User: A lone methionine lies among the charged side chains and leucines of a mostly helical site on the anti-sigma regulatory factor from Actinokineospora globicatena. How does this 67-residue minibinder meet that site?

Target: MELRVDASHSQLPLVRTVSAAVAMRRDYDIDSIADLRLLVDEACAMLLGRAVPFGTLEVRLQVAEGGVLVRCVVPVLDEVPLERSGLGWTLVSSLAEWVRDEVRPGPVFSELVIEFGMANRTGQE

Starting binder: MSEAVEARVKELAREYAGRFEDPEDFEVIAAWFRRKGLPVNQEQVEKAKPREYKRLERIFRKILEAQ

In silico complex, binder last:
Amino acid sequence: MELRVDASHSQLPLVRTVSAAVAMRRDYDIDSIADLRLLVDEACAMLLGRAVPFGTLEVRLQVAEGGVLVRCVVPVLDEVPLERSGLGWTLVSSLAEWVRDEVRPGPVFSELVIEFGMANRTGQE
Amino acid sequence: MSEAVEARVKELAREYAGRFEDPEDFEVIAAWFRRKGLPVNQEQVEKAKPREYKRLERIFRKILEAQ
């Protein structure tokens, strides 16, 4: 599943809703869905401050019984790594099973990437 | 001390909970109950915000106590 939206904070409610719907179709429990919504929101928010004007936010979700893999991407003007000292990074790294970031070449702009994995805790309220 | 940490925990939980108060966010809870074949009632909807606040407090307490 892939979602592409304007790289704007106003799009985050849509991103959260789509992410929740994808996990809900796989019968994830409500606490896991809440965690996913928080993780996706924060990961995207960290990227939005770096996105080029009028850039696109790409969110890919791969949902399975054991968990979900999320990849968030925005175009950036430079190859400066994502700042890892903020509360946002701490929140994502504490709540996700794992998180990583990278900067890579893109078609027109370099791309800043955050990727995380979240385990599904089936049967918990 | 735990009092200062607790005040910061509540401050952060309030800040982050405010990000999820759009109508779409409350509809996620209702959709989950509906998909499970469970009744959706006014009490469950009204408890959604207090539940999220408590969950966020637990998350931030864990983060701040690890420092």
């Amino acid at each position: 599943m892939e979602l592409r939206v304007d790289a704007s904070h106003s799009q985050l409610p849509l991103v959260r809703t789509v992410s929740a719907a994808v996990a809900m179709r796989r019968d994830y429990d409500i606490d896991s869905i809440a965690d996913l919504r928080l993780l996706v929101d924060e990961a995207c928010a960290m990227l939005l401050g770096r996105a080029v004007p009028f850039g696109t936010l790409e969110v890919r979700l791969q949902v399975a019984e054991g968990g979900v893999l999320v990849r968030c991407v925005v175009p950036v003007l430079d190859e400066v790594p994502l700042e890892r000292s903020g509360l946002g990074w701490t929140l994502v790294s504490s709540l996700a099973e794992w998180v990583r970031d990278e900067v890579r070449p893109g078609p027109v702009f370099s791309e800043l990437v955050i990727e995380f994995g979240m385990a599904n805790r089936t049967g918990q309220e | 001390m735990s009092e200062a940490v607790e005040a910061r925990v509540k401050e952060l939980a309030r800040e982050y909970a405010g990000r999820f108060e759009d109508p779409e966010d409350f509809e996620v809870i209702a959709a989950w109950f509906r998909r499970k074949g469970l009744p959706v009632n006014q009490e469950q909807v009204e408890k959604a915000k207090p539940r999220e606040y408590k969950r966020l407090e637990r998350i931030f307490r864990k983060i701040l106590e690890a420092q």

Advisor: All structures and outcomes here are predictions rather than measurements, and real binding may differ. The binder's first and third helices cover target Leu38, Leu87, Leu91 and Leu95, while its second lies against target Met24 and Ile30. Binder arginines pair with target acids, and binder aspartates with target Arg16 and Arg37. Each design is compared with its parent, the best design so far.

User: What does F33M/R55L do, in helices 2 and 3?

Advisor: It ranks far worse. Binder Arg55 forms a salt bridge with target Asp35 and a hydrogen bond to the backbone of Ala34, while binder Phe33 has no stable contact. A leucine side chain can make neither bond, but the mutant cannot be placed reliably, and either mutation could be responsible.

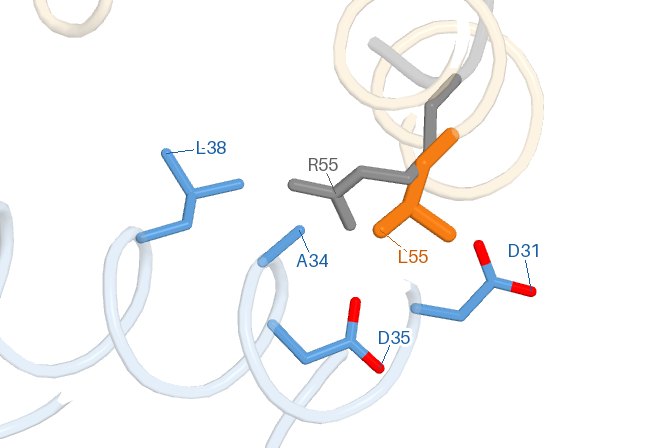
R55L is shown with the old side chain gray, the new one orange, and target Asp31, Ala34, Asp35 and Leu38 blue. Only one of the repeated predictions is pictured each time, with dashes for its possible hydrogen bonds; a bond that most other predictions lack is treated as absent in the text.

User: And L56V, in helix 3?

Advisor: Computed binding goes down. Binder Leu56 rests against target Leu38. The shorter valine may not reach it, though the mutant's position is uncertain.

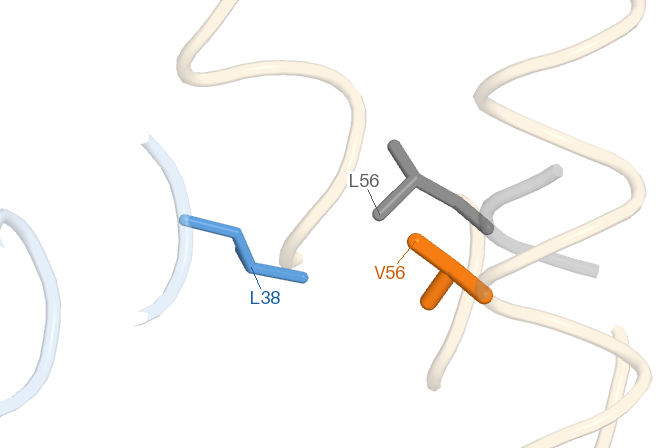
L56V appears beside target Leu38.

User: How about K36Y, in helix 2?

Advisor: It is predicted to be deleterious. Binder Lys36 only grazes target Asp27, and no dependable arrangement emerges with tyrosine, so the contacts explain little.

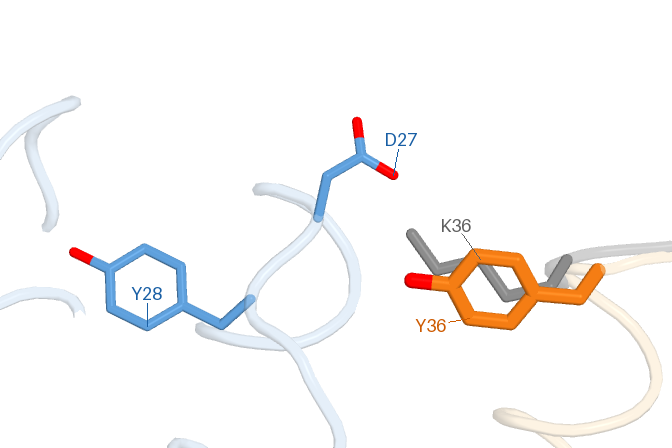
K36Y is shown with target Asp27 and Tyr28.

User: What about I29L/F60I, in helices 2 and 3?

Advisor: The pair ranks worse. Binder Ile29 touches target Ile30, and binder Phe60 lies across target Leu87 and Leu91. Both positions stay hydrophobic, so shape may matter, but the new contacts are unresolved.

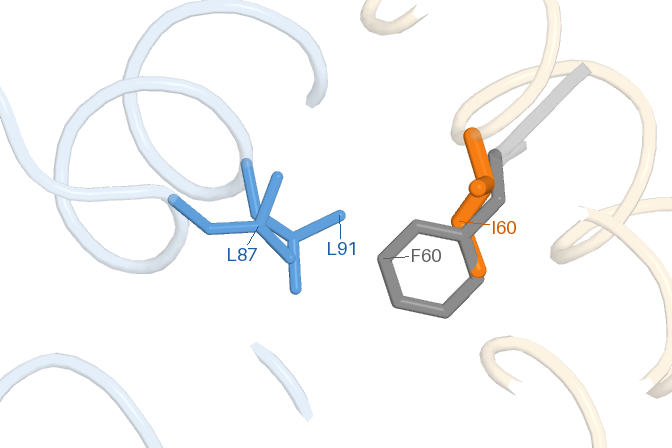
F60I appears with target Leu87 and Leu91.

User: What happens with W32T/K36F, both in helix 2?

Advisor: It is predicted to destabilize the complex. Binder Trp32 spreads over target Met24, Asp29, Ile30 and Ile33 and hydrogen-bonds to the backbone of Tyr28. Threonine probably cannot cover that patch, although the docking is uncertain and K36F may contribute.

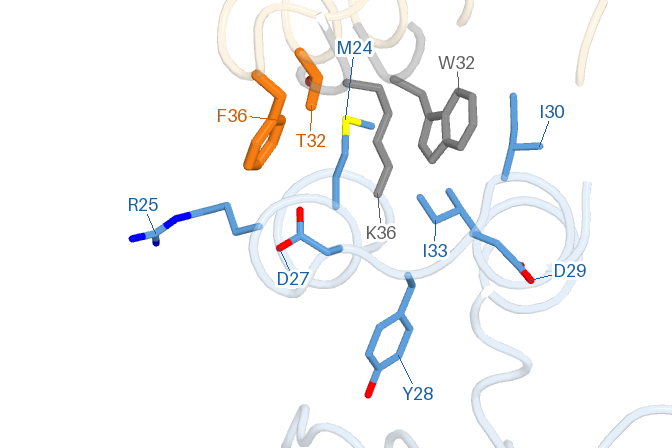
W32T/K36F is overlaid on the parent's pose, with target Met24, Asp27, Tyr28, Ile30 and Ile33.

User: And Y16F/R55K, in helices 1 and 3?

Advisor: This design ranks worse. Binder Tyr16 contacts target Leu87 and Leu91, and binder Arg55 engages target Ala34 and Asp35. The ring and charge survive, yet the binder has no clear placement, hinting that the hydroxyl or the guanidinium group matters.

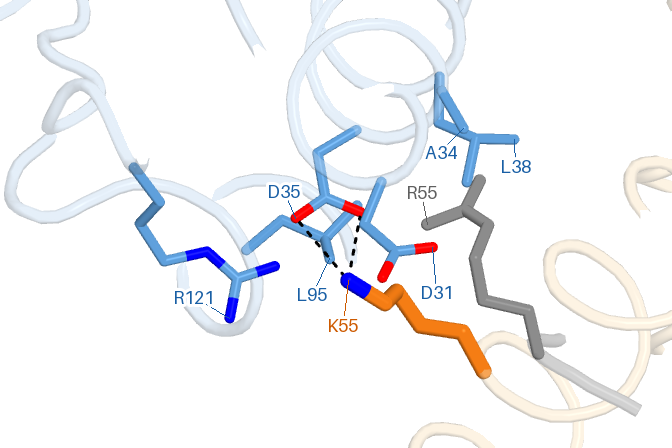
R55K is drawn with target residues including Asp31, Ala34 and Asp35.

User: How does V28A/R35K fare, in helix 2?

Advisor: Computed binding goes down sharply. Binder Val28 meets target Ala20, while binder Arg35 pairs with target Asp27, leans on Met24 and hydrogen-bonds to its backbone. Both replacements are shorter and may lose their reach, though the predicted complex is too uncertain to tell.

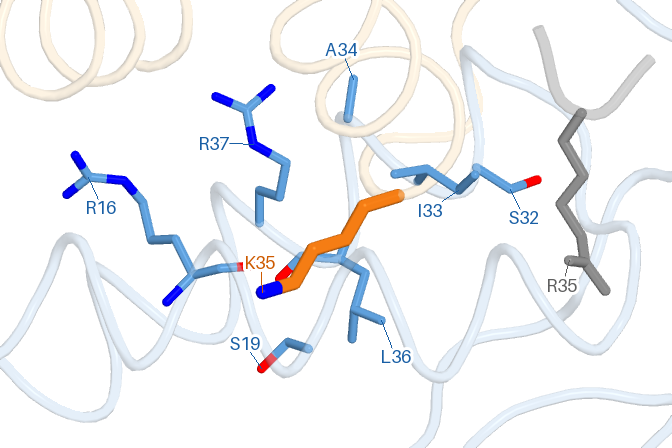
R35K is overlaid on the parent's pose, with target Arg16, Ser19, Ile33 and Arg37 among the residues drawn.

User: What about F20W/W32K, in helices 1 and 2?

Advisor: The combination is predicted to be deleterious. Binder Phe20 sits among target Arg16, Leu38 and Asp41. Tryptophan may crowd that spot, and lysine at binder position 32 gives up a broad aromatic face. No reliable structure separates these possibilities.

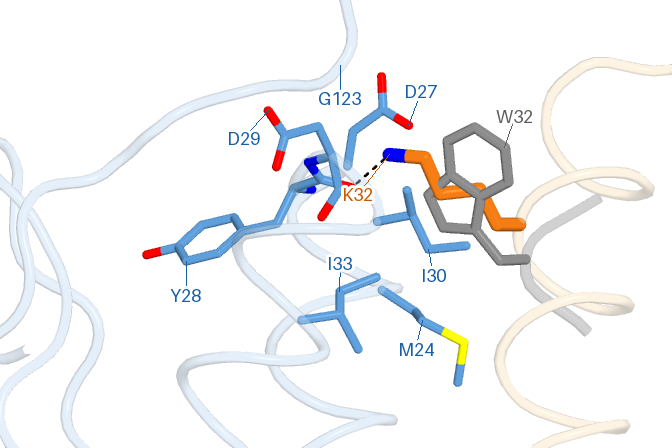
W32K appears with target Met24, Asp27, Tyr28, Asp29, Ile30 and Ile33.

User: And I63Y, near the end of helix 3?

Advisor: It ranks worse. Binder Ile63 fits against target Leu91 and Ser94. Tyrosine may be too bulky there, though its own contacts cannot be assigned.

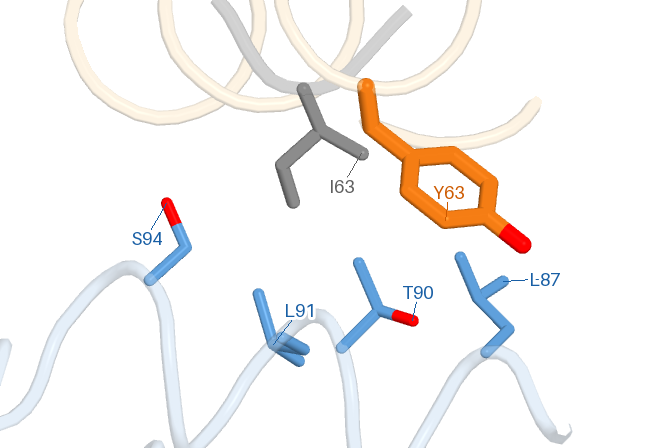
I63Y is overlaid on the parent's pose beside target Leu87, Thr90, Leu91 and Ser94.

User: What does A31K/I63Q do, in helices 2 and 3?

Advisor: It is predicted to destabilize the complex strongly. Binder Ala31 touches target Met24, and binder Ile63 touches target Leu91 and Ser94. Both mutations bring polar groups to largely nonpolar contacts, a plausible cost, and the binder no longer settles into a clear position.

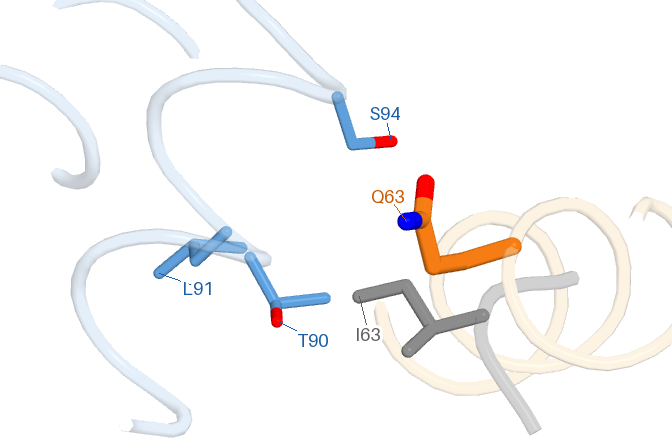
I63Q is shown with target Thr90, Leu91 and Ser94.

User: How about D22Y, in the loop after helix 1?

Advisor: It is predicted to be neutral, and the parent stays. Binder Asp22 touches target Pro13 and forms a salt bridge with Arg16, whereas tyrosine keeps no regular partner. Those contacts seem dispensable in this parent.

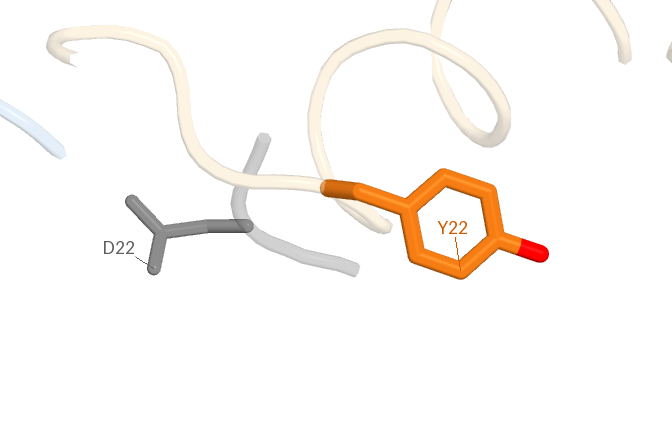
D22Y is shown with the parent overlaid on the new pose and no target residue near enough to draw.

User: And F20M, in helix 1?

Advisor: It ranks far better and becomes the parent. Binder Met20 keeps phenylalanine's contacts with target Arg16, Leu38 and Asp41, and adds packing and a backbone hydrogen bond with Arg37. Binder Asp22 also gains a salt bridge to target Arg37, while binder Tyr16 leaves target Leu87. A flexible, unbranched side chain probably fits between these residues better than a rigid ring.

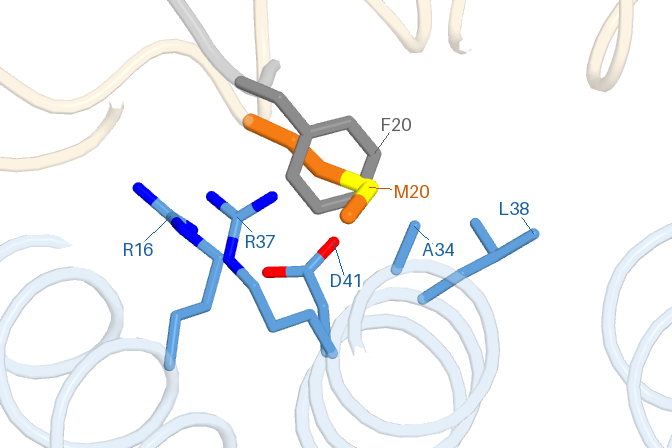
F20M appears among target Arg16, Ala34, Arg37, Leu38 and Asp41.

User: What does the loop mutation D22L do in this parent?

Advisor: Computed binding goes down steeply. Leucine loses the contact with target Pro13 and the salt bridges to Arg16 and Arg37, although binder Lys36 gains one with target Asp27. Since tyrosine is tolerated in the starting design, the aspartate may matter more once it pairs with both arginines, or leucine may suit this loop poorly.

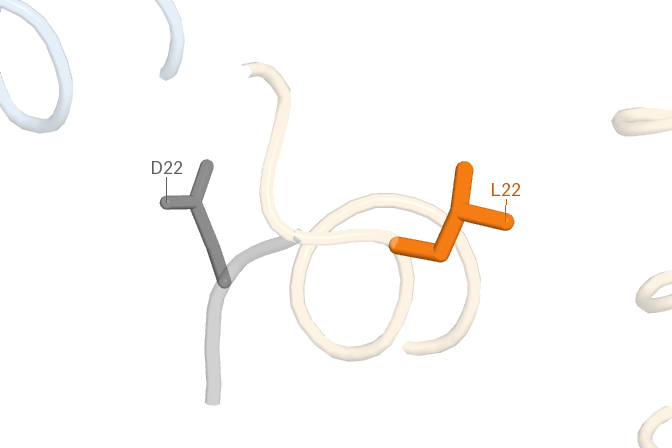
D22L is shown with the parent superposed on the new pose and no target residue within drawing distance.

User: What about F26R/W32Y, in helix 2?

Advisor: The pair is predicted to be beneficial, and both are carried forward. Binder Tyr32 retains target Asp29, Ile30 and Ile33 but lacks tryptophan's contacts with Met24 and the Tyr28 backbone. Binder Ile29 loses target Ile30, and binder position 26 has no lasting contact before or after. These losses do not explain the gain, and neither mutation can be credited alone.

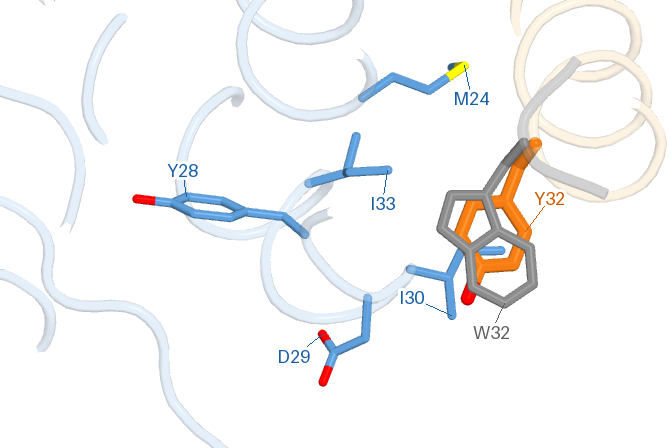
W32Y is drawn with target Met24, Tyr28, Asp29, Ile30 and Ile33.

User: And R51H, in helix 3?

Advisor: It ranks far worse. The salt bridge from binder Arg51 to target Asp31 becomes a hydrogen bond. Histidine is shorter and mostly uncharged, so it probably complements this acidic patch less well.

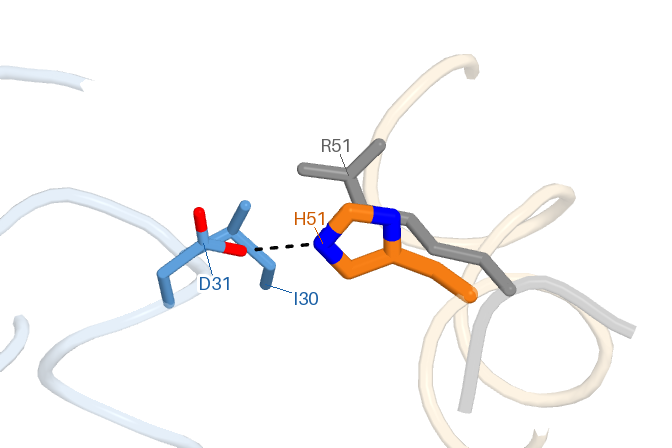
R51H appears beside target Ile30 and Asp31.

User: What happens with Q42R/R51H, in the same helix?

Advisor: This is predicted to be strongly deleterious. Binder Gln42 has no consistent target partner, and the arginine that pairs with target Asp31 is again removed. The new geometry is uncertain, but R51H alone suffices for a large drop.

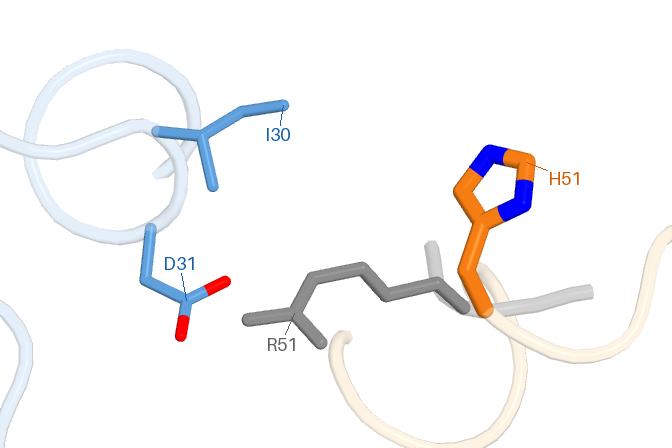
R51H from the double mutant is shown with target Ile30 and Asp31.

User: How does Y16M/R19H fare, in helix 1?

Advisor: Computed binding goes down a long way. In this parent, binder Tyr16 contacts target Leu38 and Leu91 and hydrogen-bonds to Glu42, while binder Arg19 forms salt bridges with target Asp41 and Glu42. The mutant has no trustworthy placement, perhaps because both mutations take partners from those acids.

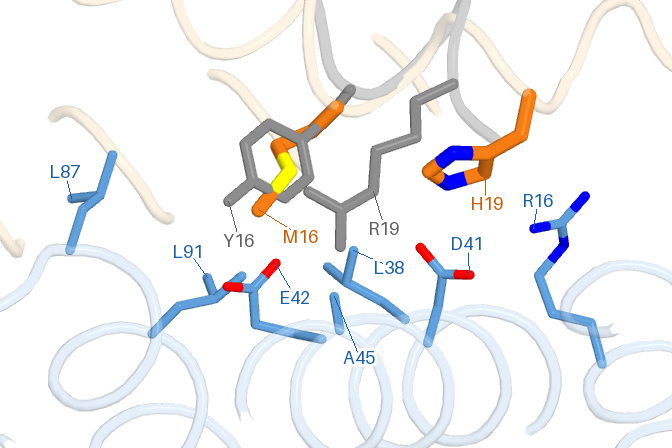
Y16M/R19H appears with target residues including Leu38, Asp41, Glu42 and Leu91.

User: And V5K/E46Q, in helices 1 and 3?

Advisor: It is predicted to stabilize the complex and becomes the parent. Neither position has a persistent target contact before or after. Elsewhere, binder Glu24 gains a hydrogen bond to target Thr17, binder Ile29 regains target Ile30, and binder Tyr32 loses target Ile33. The effect seems indirect and could come from either mutation.

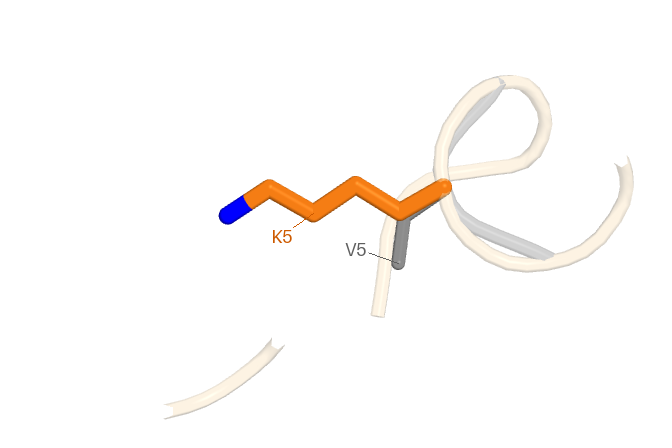
V5K is shown with no target residue close enough to draw.

User: What does Y32F do, in helix 2?

Advisor: It ranks far worse. Phenylalanine keeps target Asp29 and Ile30 and adds Ile33. Binder Arg55 shifts its packing from target Asp31 to Asp35, and binder Leu56 gains target Leu38, while binder Glu24 and Phe33 lose target Thr17 and Ile30, respectively. Tyrosine's hydroxyl shows no hydrogen bond to the target, so the contacts do not clearly explain so large a drop.

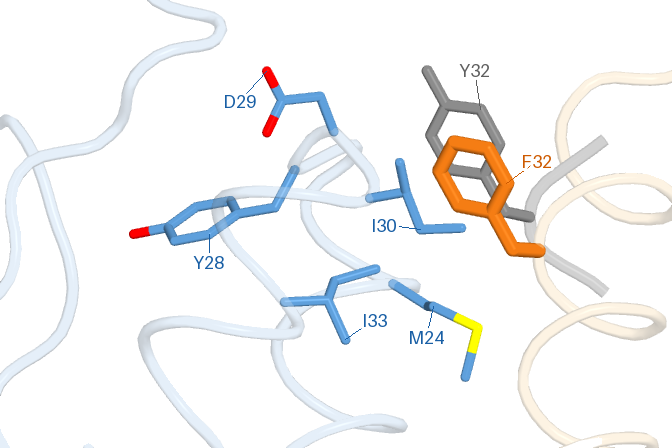
Y32F appears with target Met24, Tyr28, Asp29, Ile30 and Ile33.

User: Which design is best overall?

Advisor: V5K/F20M/F26R/W32Y/E46Q, which ranks far better than the start and has a confidently predicted interface.

Final binder: MSEAKEARVKELAREYAGRMEDPEDREVIAAYFRRKGLPVNQEQVQKAKPREYKRLERIFRKILEAQ

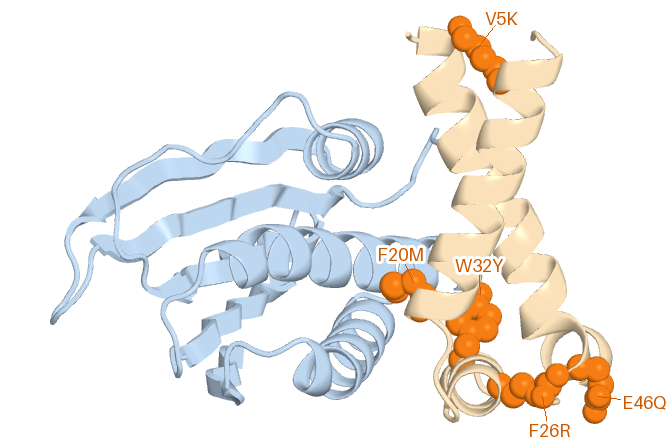
The final complex shows the target in pale blue, the binder in pale orange, and side chains that differ from the start as orange spheres.

User: What does this target want from a binder?

Advisor: The predictions favor a flexible methionine at binder position 20, against target Arg16, Arg37, Leu38 and Asp41, with complementary charges around it. Binder Asp22 and Asp25 face those arginines, while binder Arg19, Arg35 and Arg55 face target acids. Arginine is also favored over histidine at binder position 51, although its salt bridge is absent from the final model.

They also favor binder Tyr16 beside target Glu42, binder Tyr32 on target Asp29 and Ile30, and compact nonpolar residues at binder positions 28 and 31, facing target Ala20 and Met24. Binder Leu12, Ile59, Phe60 and Ile63 supply hydrophobic cover for target Leu87, Leu91 and Leu95.

The clearest mutations to avoid are D22L, R51H and Y32F, followed by L56V, K36Y and I63Y. Replacing the other interface arginines or putting polar groups on nonpolar contacts also looks unfavorable, though that evidence comes from paired mutations.